Fitting a minibinder to a bacterial DUF1330 protein

The surface covered by this binder lies on a bacterial DUF1330 domain-containing protein, where a helical stretch meets neighboring strands and loops. The binder, a 92-residue miniprotein, faces it with its second and third helices. Nothing here has been measured: every structure and every effect on binding is a computed prediction.

Target sequence: MAKAYVVAMLKINDAQAMGPYMTAVETTVTDHGGRYLVRGGAQHYTEGDPNPVAVVLEFPDSDSAIEWKSSGAYQEILPFRLDNSEGPLVICDGV

Starting binder: SRLKELVEELITFLEEAIEELEPVSGSLAFFFKQMLAFVRQNRSKYVSLASDLKGFIEEVKKGFGDIESKVFDNVLKEAEEIYNKMEEAINN

Co-folded model of the target and the binder:
């Protein structure tokens, strides 16, 4: 059964305004069975001038990741990230 | 200049704080990592960074104030000391 992954590369445009998102997001993730694999870890090699903040979440399956993304708890805090950062985010299957 | 030196002190402080906070709270350390990335991107904006640091400290207290840790208490005190130095340098 394939796990699902959220992969993001973020640039932070307003650090203090991220506060409500940063306070609450981990609980929303763990409530849906997810966990962080990469949480702003140092980047030891880059190509293509990526954004400085890397995030990888792991969920037990794609349904869980999608339910997390759609959940009321996450949707309530999502605007703090969208308004104060930029960069790609994808939800995709693992091997 | 004095403000340029203080921004470099802020960067060093954030780097050290992240290491100290990681075992206390991964979410708190991650918030500091985002602040570090932001400060590095805005390194030359000395006056606005002072305001940004003040706001960051307030959001940390608001969102992570229930953490009972002497490490965290000391980190917050150091952050406030850097802010006070930046404000003093701006006003002089």
């Amino acid at each position: 059964m394939a796990k699902a992954y959220v992969v993001a590369m973020l640039k932070i445009n307003d650090a203090q305004a991220m506060g409500p998102y940063m306070t609450a997001v981990e609980t929303t993730v763990t409530d849906h069975g997810g966990r962080y694999l990469v949480r702003g870890g140092a980047q030891h090699y880059t190509e293509g001038d990526p954004n400085p903040v890397a995030v990888v979440l792991e969920f037990p399956d794609s349904d869980s990741a999608i339910e997390w993304k759609s959940s009321g708890a996450y949707q309530e805090i999502l605007p703090f990230r969208l308004d104060n950062s930029e960069g790609p985010l994808v939800i995709c299957d693992g091997v | 200049s004095r403000l340029k030196e203080l921004v470099e002190e802020l960067i060093t402080f954030l780097e050290e704080a992240i290491e100290e906070l990681e075992p206390v709270s991964g979410s708190l350390a991650f918030f500091f990592k985002q602040m570090l990335a932001f400060v590095r991107q805005n390194r030359s904006k000395y006056v606005s960074l002072a305001s940004d640091l003040k706001g960051f400290i307030e959001e940390v207290k608001k969102g992570f104030g229930d953490i009972e840790s002497k490490v965290f208490d000391n980190v917050l005190k150091e952050a406030e000391e850097i802010y006070n130095k930046m404000e003093e340098a701006i006003n002089n």

Each round adds mutations to the baseline, the best design so far, and is compared with it. Mutations always belong to the binder, and the residues they contact belong to the target.

Q: In round 1, do Phe31 to Glu and Asp52 to Leu reduce the binder's predicted hold on the target?

A: Yes, sharply, and the baseline stays. The variant has no reliable pose. Phe31, on helix 2, normally rests against the target's Met18, Gly19 and Met22, while Asp52, on helix 3, only grazes Gln16. Placing a charge against that greasy patch is the likelier problem, though the mutations are not tested separately.

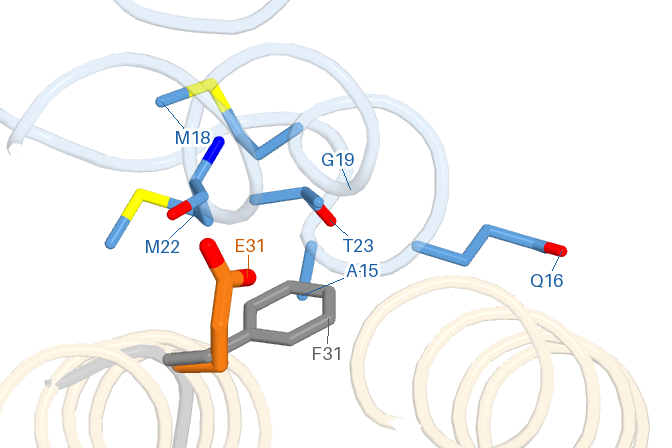
Phe31 to Glu, laid onto the earlier pose near the target's Met18, Gly19 and Met22, with the old side chain gray, the new one orange and target residues blue. Each close-up shows one of several predicted models, with close polar atoms joined by dashes; the text goes by what most predictions agree on, which may be fewer bonds.

Q: Do Ser27 to Asp, Phe30 to Tyr and Phe31 to Leu make a better binder in round 2?

A: No, a far worse one is predicted, with no dependable placement. In the baseline, Ser27 hydrogen-bonds to the target's Glu26, which an aspartate would probably repel. Phe30 lies against Met22, Arg39, Gly40, Val53 and Val55, where an added hydroxyl may fit poorly. Leu31 also gives up an aromatic ring, so there are several suspects.

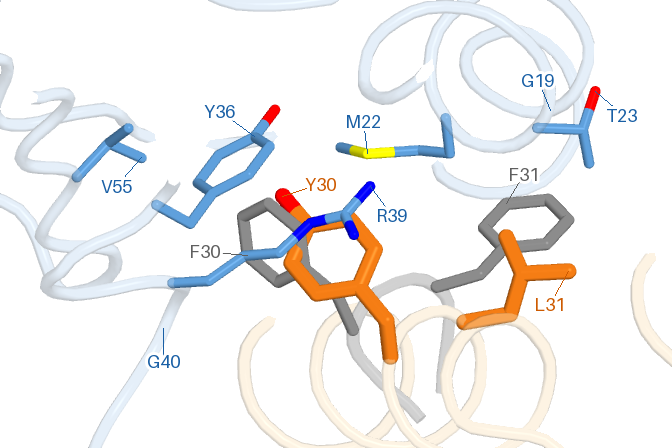
Phe30 to Tyr and Phe31 to Leu, with the target's Met22, Arg39, Gly40 and Val55.

Q: How is binding affected by Tyr46 to Glu and Glu59 to Gln in round 3?

A: Positively, in the prediction, and this becomes the baseline. Both sit on helix 3, but position 46 makes no lasting target contact either way. Glu59 touches the target's Gln16, and neutral Gln59 also reaches Gly19. Shedding a charge may ease that approach, although Glu46 could contribute indirectly. The gain comes even as the binder's Asp52 moves near the target's similarly charged Asp14.

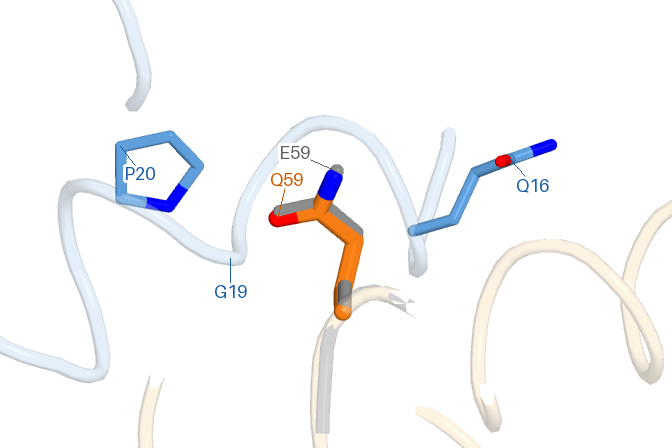
Glu59 to Gln beside the target's Gln16, Gly19 and Pro20.

Q: Does round 4, with Phe31 to Tyr, Gln34 to Phe and Ala37 to Met, loosen the hold?

A: Yes, the predicted hold is weaker, so the baseline stands. Tyr31 keeps the old packing and hydrogen-bonds to the target's backbone at Ala15, Gln16 and Gly19. Position 34 extends from Ile12 and Met22 to Met18 and Val53, and position 37 from Pro52 to Val53. These richer contacts do not explain the loss, though enlarging all three side chains may crowd helix 2.

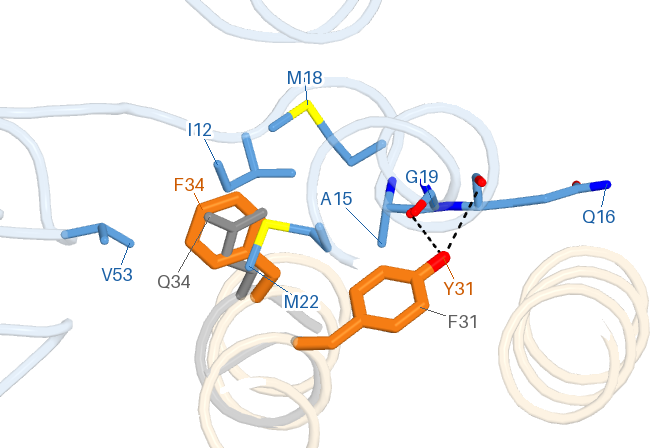
Phe31 to Tyr and Gln34 to Phe, with the target's Ile12, Ala15, Met18 and Met22.

Q: Is the binder improved by round 5's Gln34 to Leu, Met35 to Phe and Gln41 to Leu?

A: No, predicted binding is about the same, and none is kept. Leu34 adds the target's Met18 and Val53 to its partners, while Phe35 still touches Ala15 and Leu41 still touches Lys11. Meanwhile the binder's Phe30 loses Val55 and its Phe38 loses Asp14, so gains and losses may cancel.

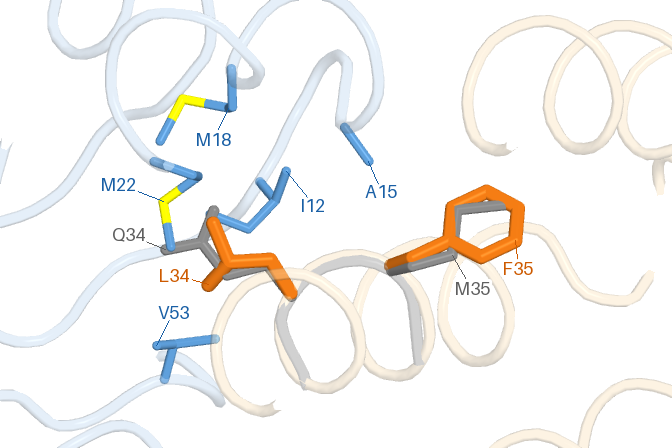
Gln34 to Leu and Met35 to Phe, with the target's Ile12, Ala15, Met18, Met22 and Val53.

Q: What do Ser27 to Val, Lys33 to Gln and Gln59 to His do to binding in round 6?

A: Predicted binding falls steeply, leaving no trustworthy pose. Valine cannot supply Ser27's hydrogen bond to the target's Glu26. Lys33 normally lies over Gly40 and bonds to the backbone of Arg39, which a shorter, neutral glutamine may not manage. Histidine's ring beside Gln16 and Gly19 cannot be judged separately.

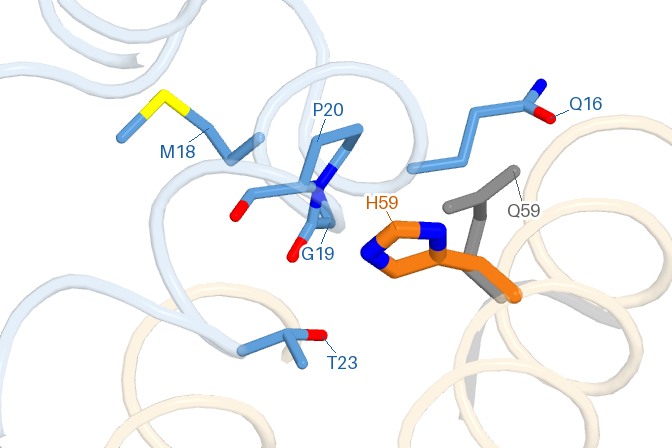
Gln59 to His, laid onto the earlier pose near the target's Gln16, Gly19 and Pro20.

Q: In round 7, do Phe30 to Tyr, Gln34 to Leu and Phe38 to His weaken the hold?

A: Yes, the modelled hold is much weaker. Tyr30 keeps the target's Met22 and Arg39 and finds Tyr36, but leaves Gly40, Val53 and Val55. His38 retains Ala15 while losing Asn13 and Asp14, and the binder's Gln41 slips off Lys11. Leu34 packs as it does in round 5, where it is tolerated, so suspicion falls on the two more polar rings.

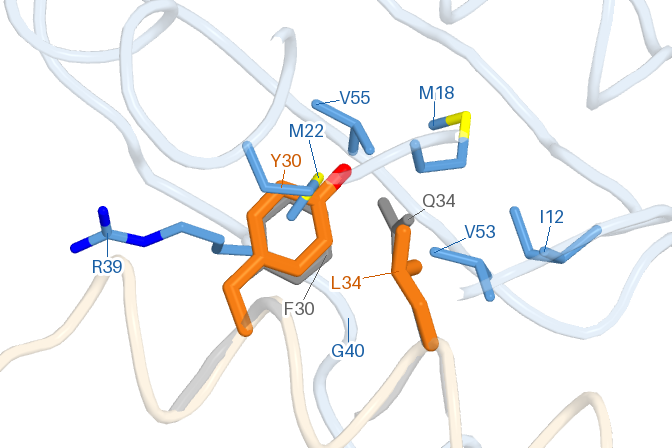
Phe30 to Tyr and Gln34 to Leu, with the target's Ile12, Met22, Val53 and Val55.

Q: Does round 8, with Phe31 to Gln, Gln34 to Asn and Phe56 to Leu, give a better binder?

A: No, a much poorer one is expected, and its position is uncertain. Phe56 only brushes the target's Gln16, but positions 31 and 34 both cover Met22. Exchanging a ring for an amide and shortening its neighbor probably leaves that methionine without a good hydrophobic partner.

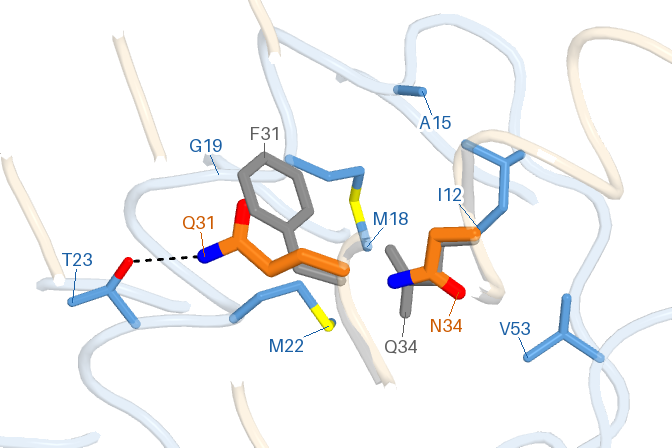
Phe31 to Gln and Gln34 to Asn, with the target's Ile12, Met18, Gly19 and Met22.

Q: How does binding respond to Ser27 to Lys, Met35 to Glu and Gln41 to Glu in round 9?

A: Very negatively, by prediction, with no convincing pose. On paper, Lys27 could pair with the target's Glu26, and Glu41 with Lys11. But lysine is far longer than the serine it replaces, and Glu35 puts a charge where methionine covers Ala15. Nearby opposite charges do not guarantee a fit.

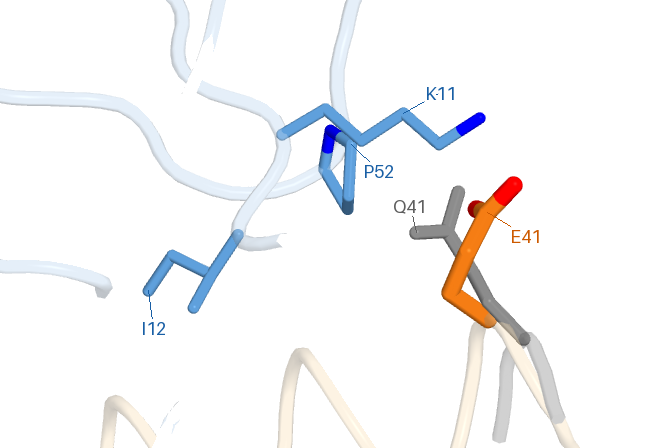
Gln41 to Glu near the target's Lys11, Ile12 and Pro52.

Q: Do Phe30 to Ile, Lys33 to Glu and Asp52 to Tyr reduce the hold in round 10?

A: Yes, the computed hold drops greatly, and the binder cannot be placed reliably. Branched isoleucine probably cannot match Phe30's span from the target's Met22 to Val55, and glutamate cannot donate Lys33's hydrogen bond to the Arg39 backbone. If removing Asp52's charge near the target's Asp14 helps, the benefit is hidden.

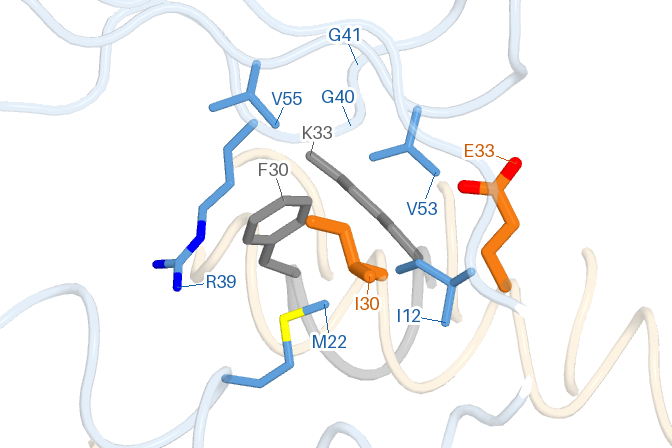
Phe30 to Ile and Lys33 to Glu, with the target's Met22, Arg39, Gly40 and Val55.

Q: Do round 11's Ala37 to Ser, Arg43 to Lys and Val75 to Ile make this a better binder?

A: No, it is predicted to be little different, and the baseline stays. Ala37 packs against the target's Pro52, whereas Ser37 only skims Pro52 and Val53. Position 43, in a loop, and position 75, on helix 4, have no stable target contact before or after. These conservative swaps seem to disturb little.

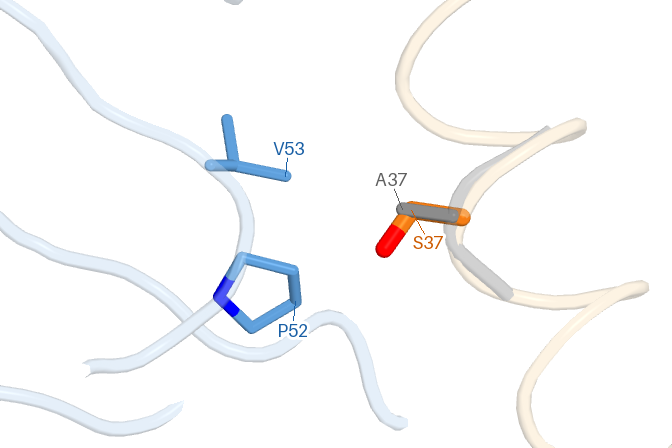
Ala37 to Ser beside the target's Pro52 and Val53.

Q: How is binding affected by Gly55 to Asn and Gln59 to Thr in round 12?

A: Negatively, the prediction says. On helix 3, Asn55 packs against the target's Gln16, which glycine scarcely reaches, while Thr59 barely maintains glutamine's contact with Gln16 and Gly19. Asparagine may crowd this edge, or branched threonine may suit the helix poorly, but the contacts do not settle it.

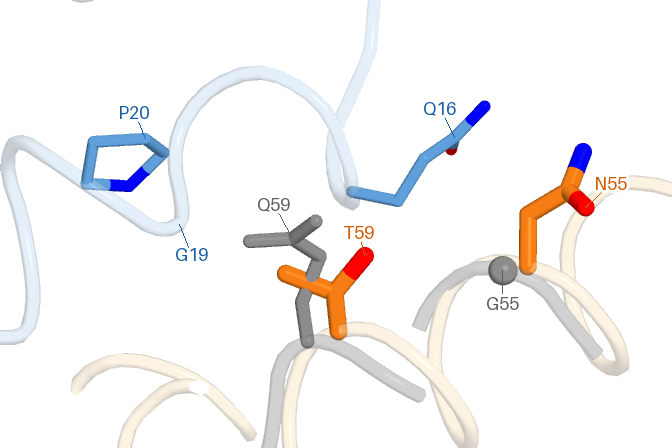
Gly55 to Asn and Gln59 to Thr, with the target's Gln16, Gly19 and Pro20.

Q: In round 13, do Glu8 to Asp, Gln34 to Val and Glu68 to Lys loosen the hold?

A: No, the predicted hold becomes firmer, and all three enter the baseline. Val34 keeps the target's Ile12 and Met22 and adds Ala15. The binder's Phe38 gains Ile12, though its Phe31 loses Met18. A compact hydrophobic side chain plausibly suits this nonpolar spot better than an amide. Positions 8 and 68, on helix 1 and in a loop, make no steady target contact, but may share the credit.

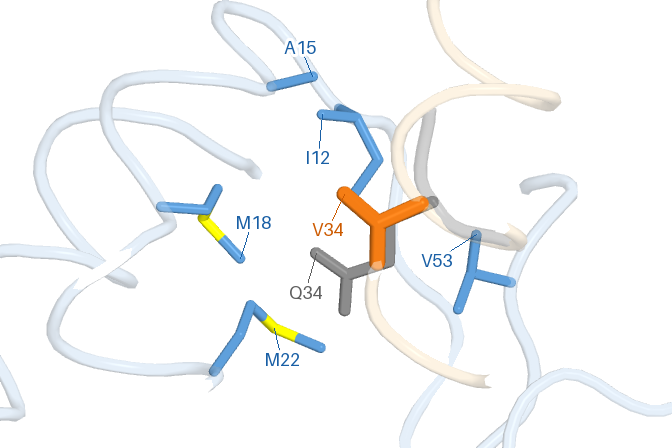
Gln34 to Val among the target's Ile12, Ala15 and Met22.

Q: Is the binder better with Phe30 to Ser, Phe31 to Leu and Lys33 to Asp in round 14?

A: No, it is predicted to be far worse and finds no credible pose. Both rings covering the target's Met22 are gone, and tiny serine cannot fill the space toward Val53 and Val55. Aspartate also cannot replace lysine's bond to the Arg39 backbone. Any of these losses could matter.

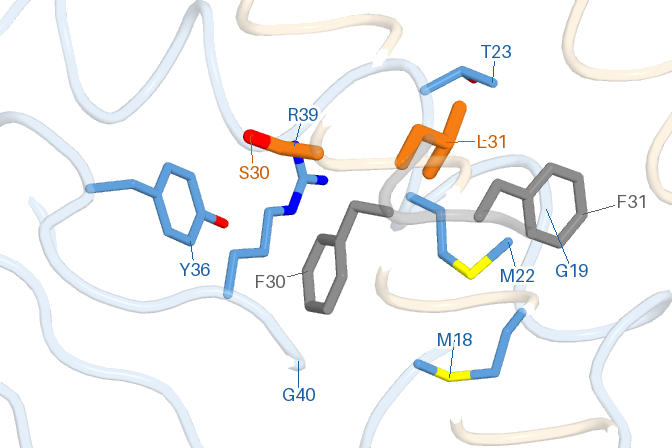
Phe30 to Ser and Phe31 to Leu, with the target's Gly19, Met22, Arg39 and Gly40.

Q: What happens to binding with Phe31 to Leu, Lys33 to Met and Phe64 to Met in round 15?

A: It suffers badly in the prediction. Leu31 keeps the target's Met22 but not Gly19. Met33 still covers Gly40 but loses the hydrogen bond to Arg39, while Met64, on helix 3, stays on Thr23. The binder's Phe30 also leaves Val55, and its Gln59 leaves Gly19. Hydrophobicity alone seems a poor substitute for a flat ring or a hydrogen-bond donor.

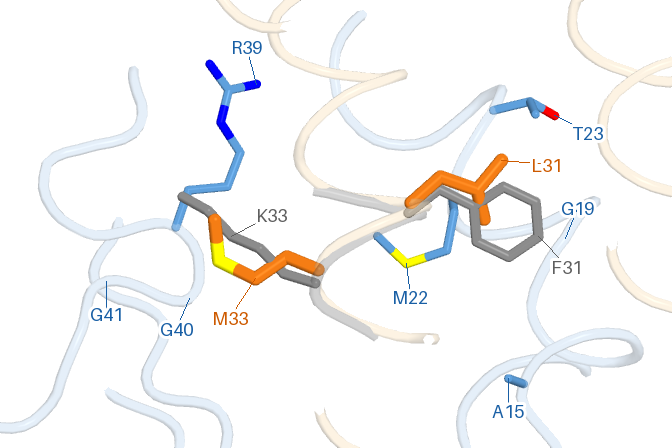
Phe31 to Leu and Lys33 to Met, with the target's Gly19, Met22, Arg39 and Gly40.

Q: Do Ala37 to Ser and Gln59 to Ala reduce the hold in round 16?

A: No, the modelled hold is essentially unaffected, and neither is kept. Ser37 trades packing on the target's Pro52 for light contact with Ile12, Pro52 and Val53. Ala59 keeps Gln16 but loses Gly19, while the binder's Phe31 regains Met18. Glutamine's reach to Gly19 therefore looks dispensable, and is unlikely to explain round 12 alone.

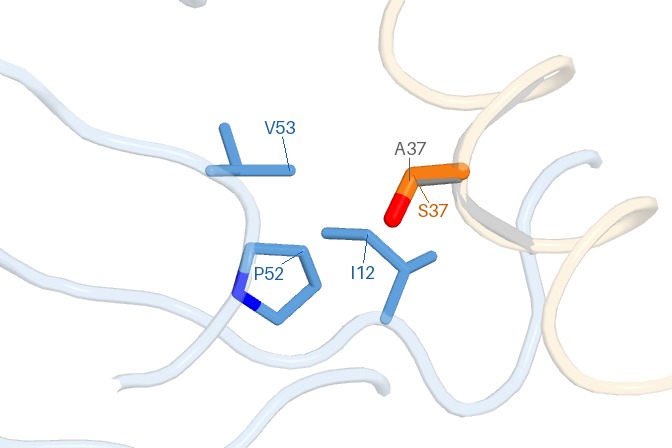
Ala37 to Ser near the target's Ile12, Pro52 and Val53.

Q: Does round 17, with Ser27 to Asn, Phe31 to Leu and Phe56 to Pro, yield a better binder?

A: No, a much worse one is predicted. Asn27 only packs against the target's Glu26, bonding instead to the Met22 backbone. Leu31 again loses Gly19, and the binder's Val34 loses Ala15. Pro56 sits more closely on Gln16 than phenylalanine does, but may distort helix 3. A new hydrogen bond from the binder's Gln41 to the Ile12 backbone does not compensate.

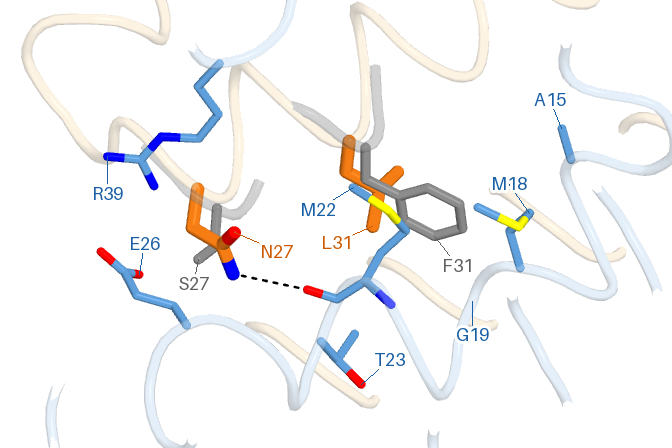
Ser27 to Asn and Phe31 to Leu, with the target's Gly19, Met22 and Glu26.

The best design overall comes from round 13 and carries Glu8 to Asp, Gln34 to Val, Tyr46 to Glu, Glu59 to Gln and Glu68 to Lys. It is predicted to bind far better than the start, with a confidently modelled interface.

Final binder: SRLKELVDELITFLEEAIEELEPVSGSLAFFFKVMLAFVRQNRSKEVSLASDLKGFIEQVKKGFGDIKSKVFDNVLKEAEEIYNKMEEAINN

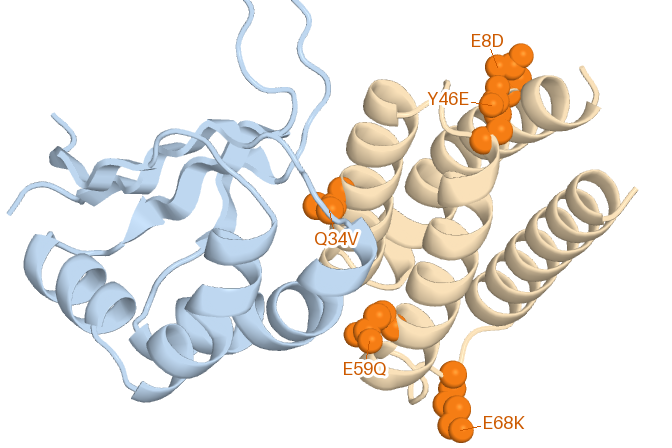
The whole final complex, with the target pale blue, the binder pale orange and side chains that differ from the start as orange spheres.

For this target, the predictions favor a hydrophobic center on the binder's helix 2: Phe30 spanning the target's Met22, Val53 and Val55, Phe31 over Gly19 and Met22, compact Val34 between Ile12, Ala15 and Met22, and Phe38 along the stretch from Ile12 to Ala15. Around it, they favor a small hydrogen-bonding Ser27 for the target's Glu26 and Lys33 for the Arg39 backbone. The edges look more forgiving, accepting alanine or serine at binder position 37 and glutamine or alanine at 59.

Because mutations arrive in groups, these preferences remain inferences. The predictions argue against putting charged, polar or smaller side chains in place of the central phenylalanines, giving up the hydrogen bonds at binder positions 27 and 33, or adding bulk at several central positions simply to gain contacts.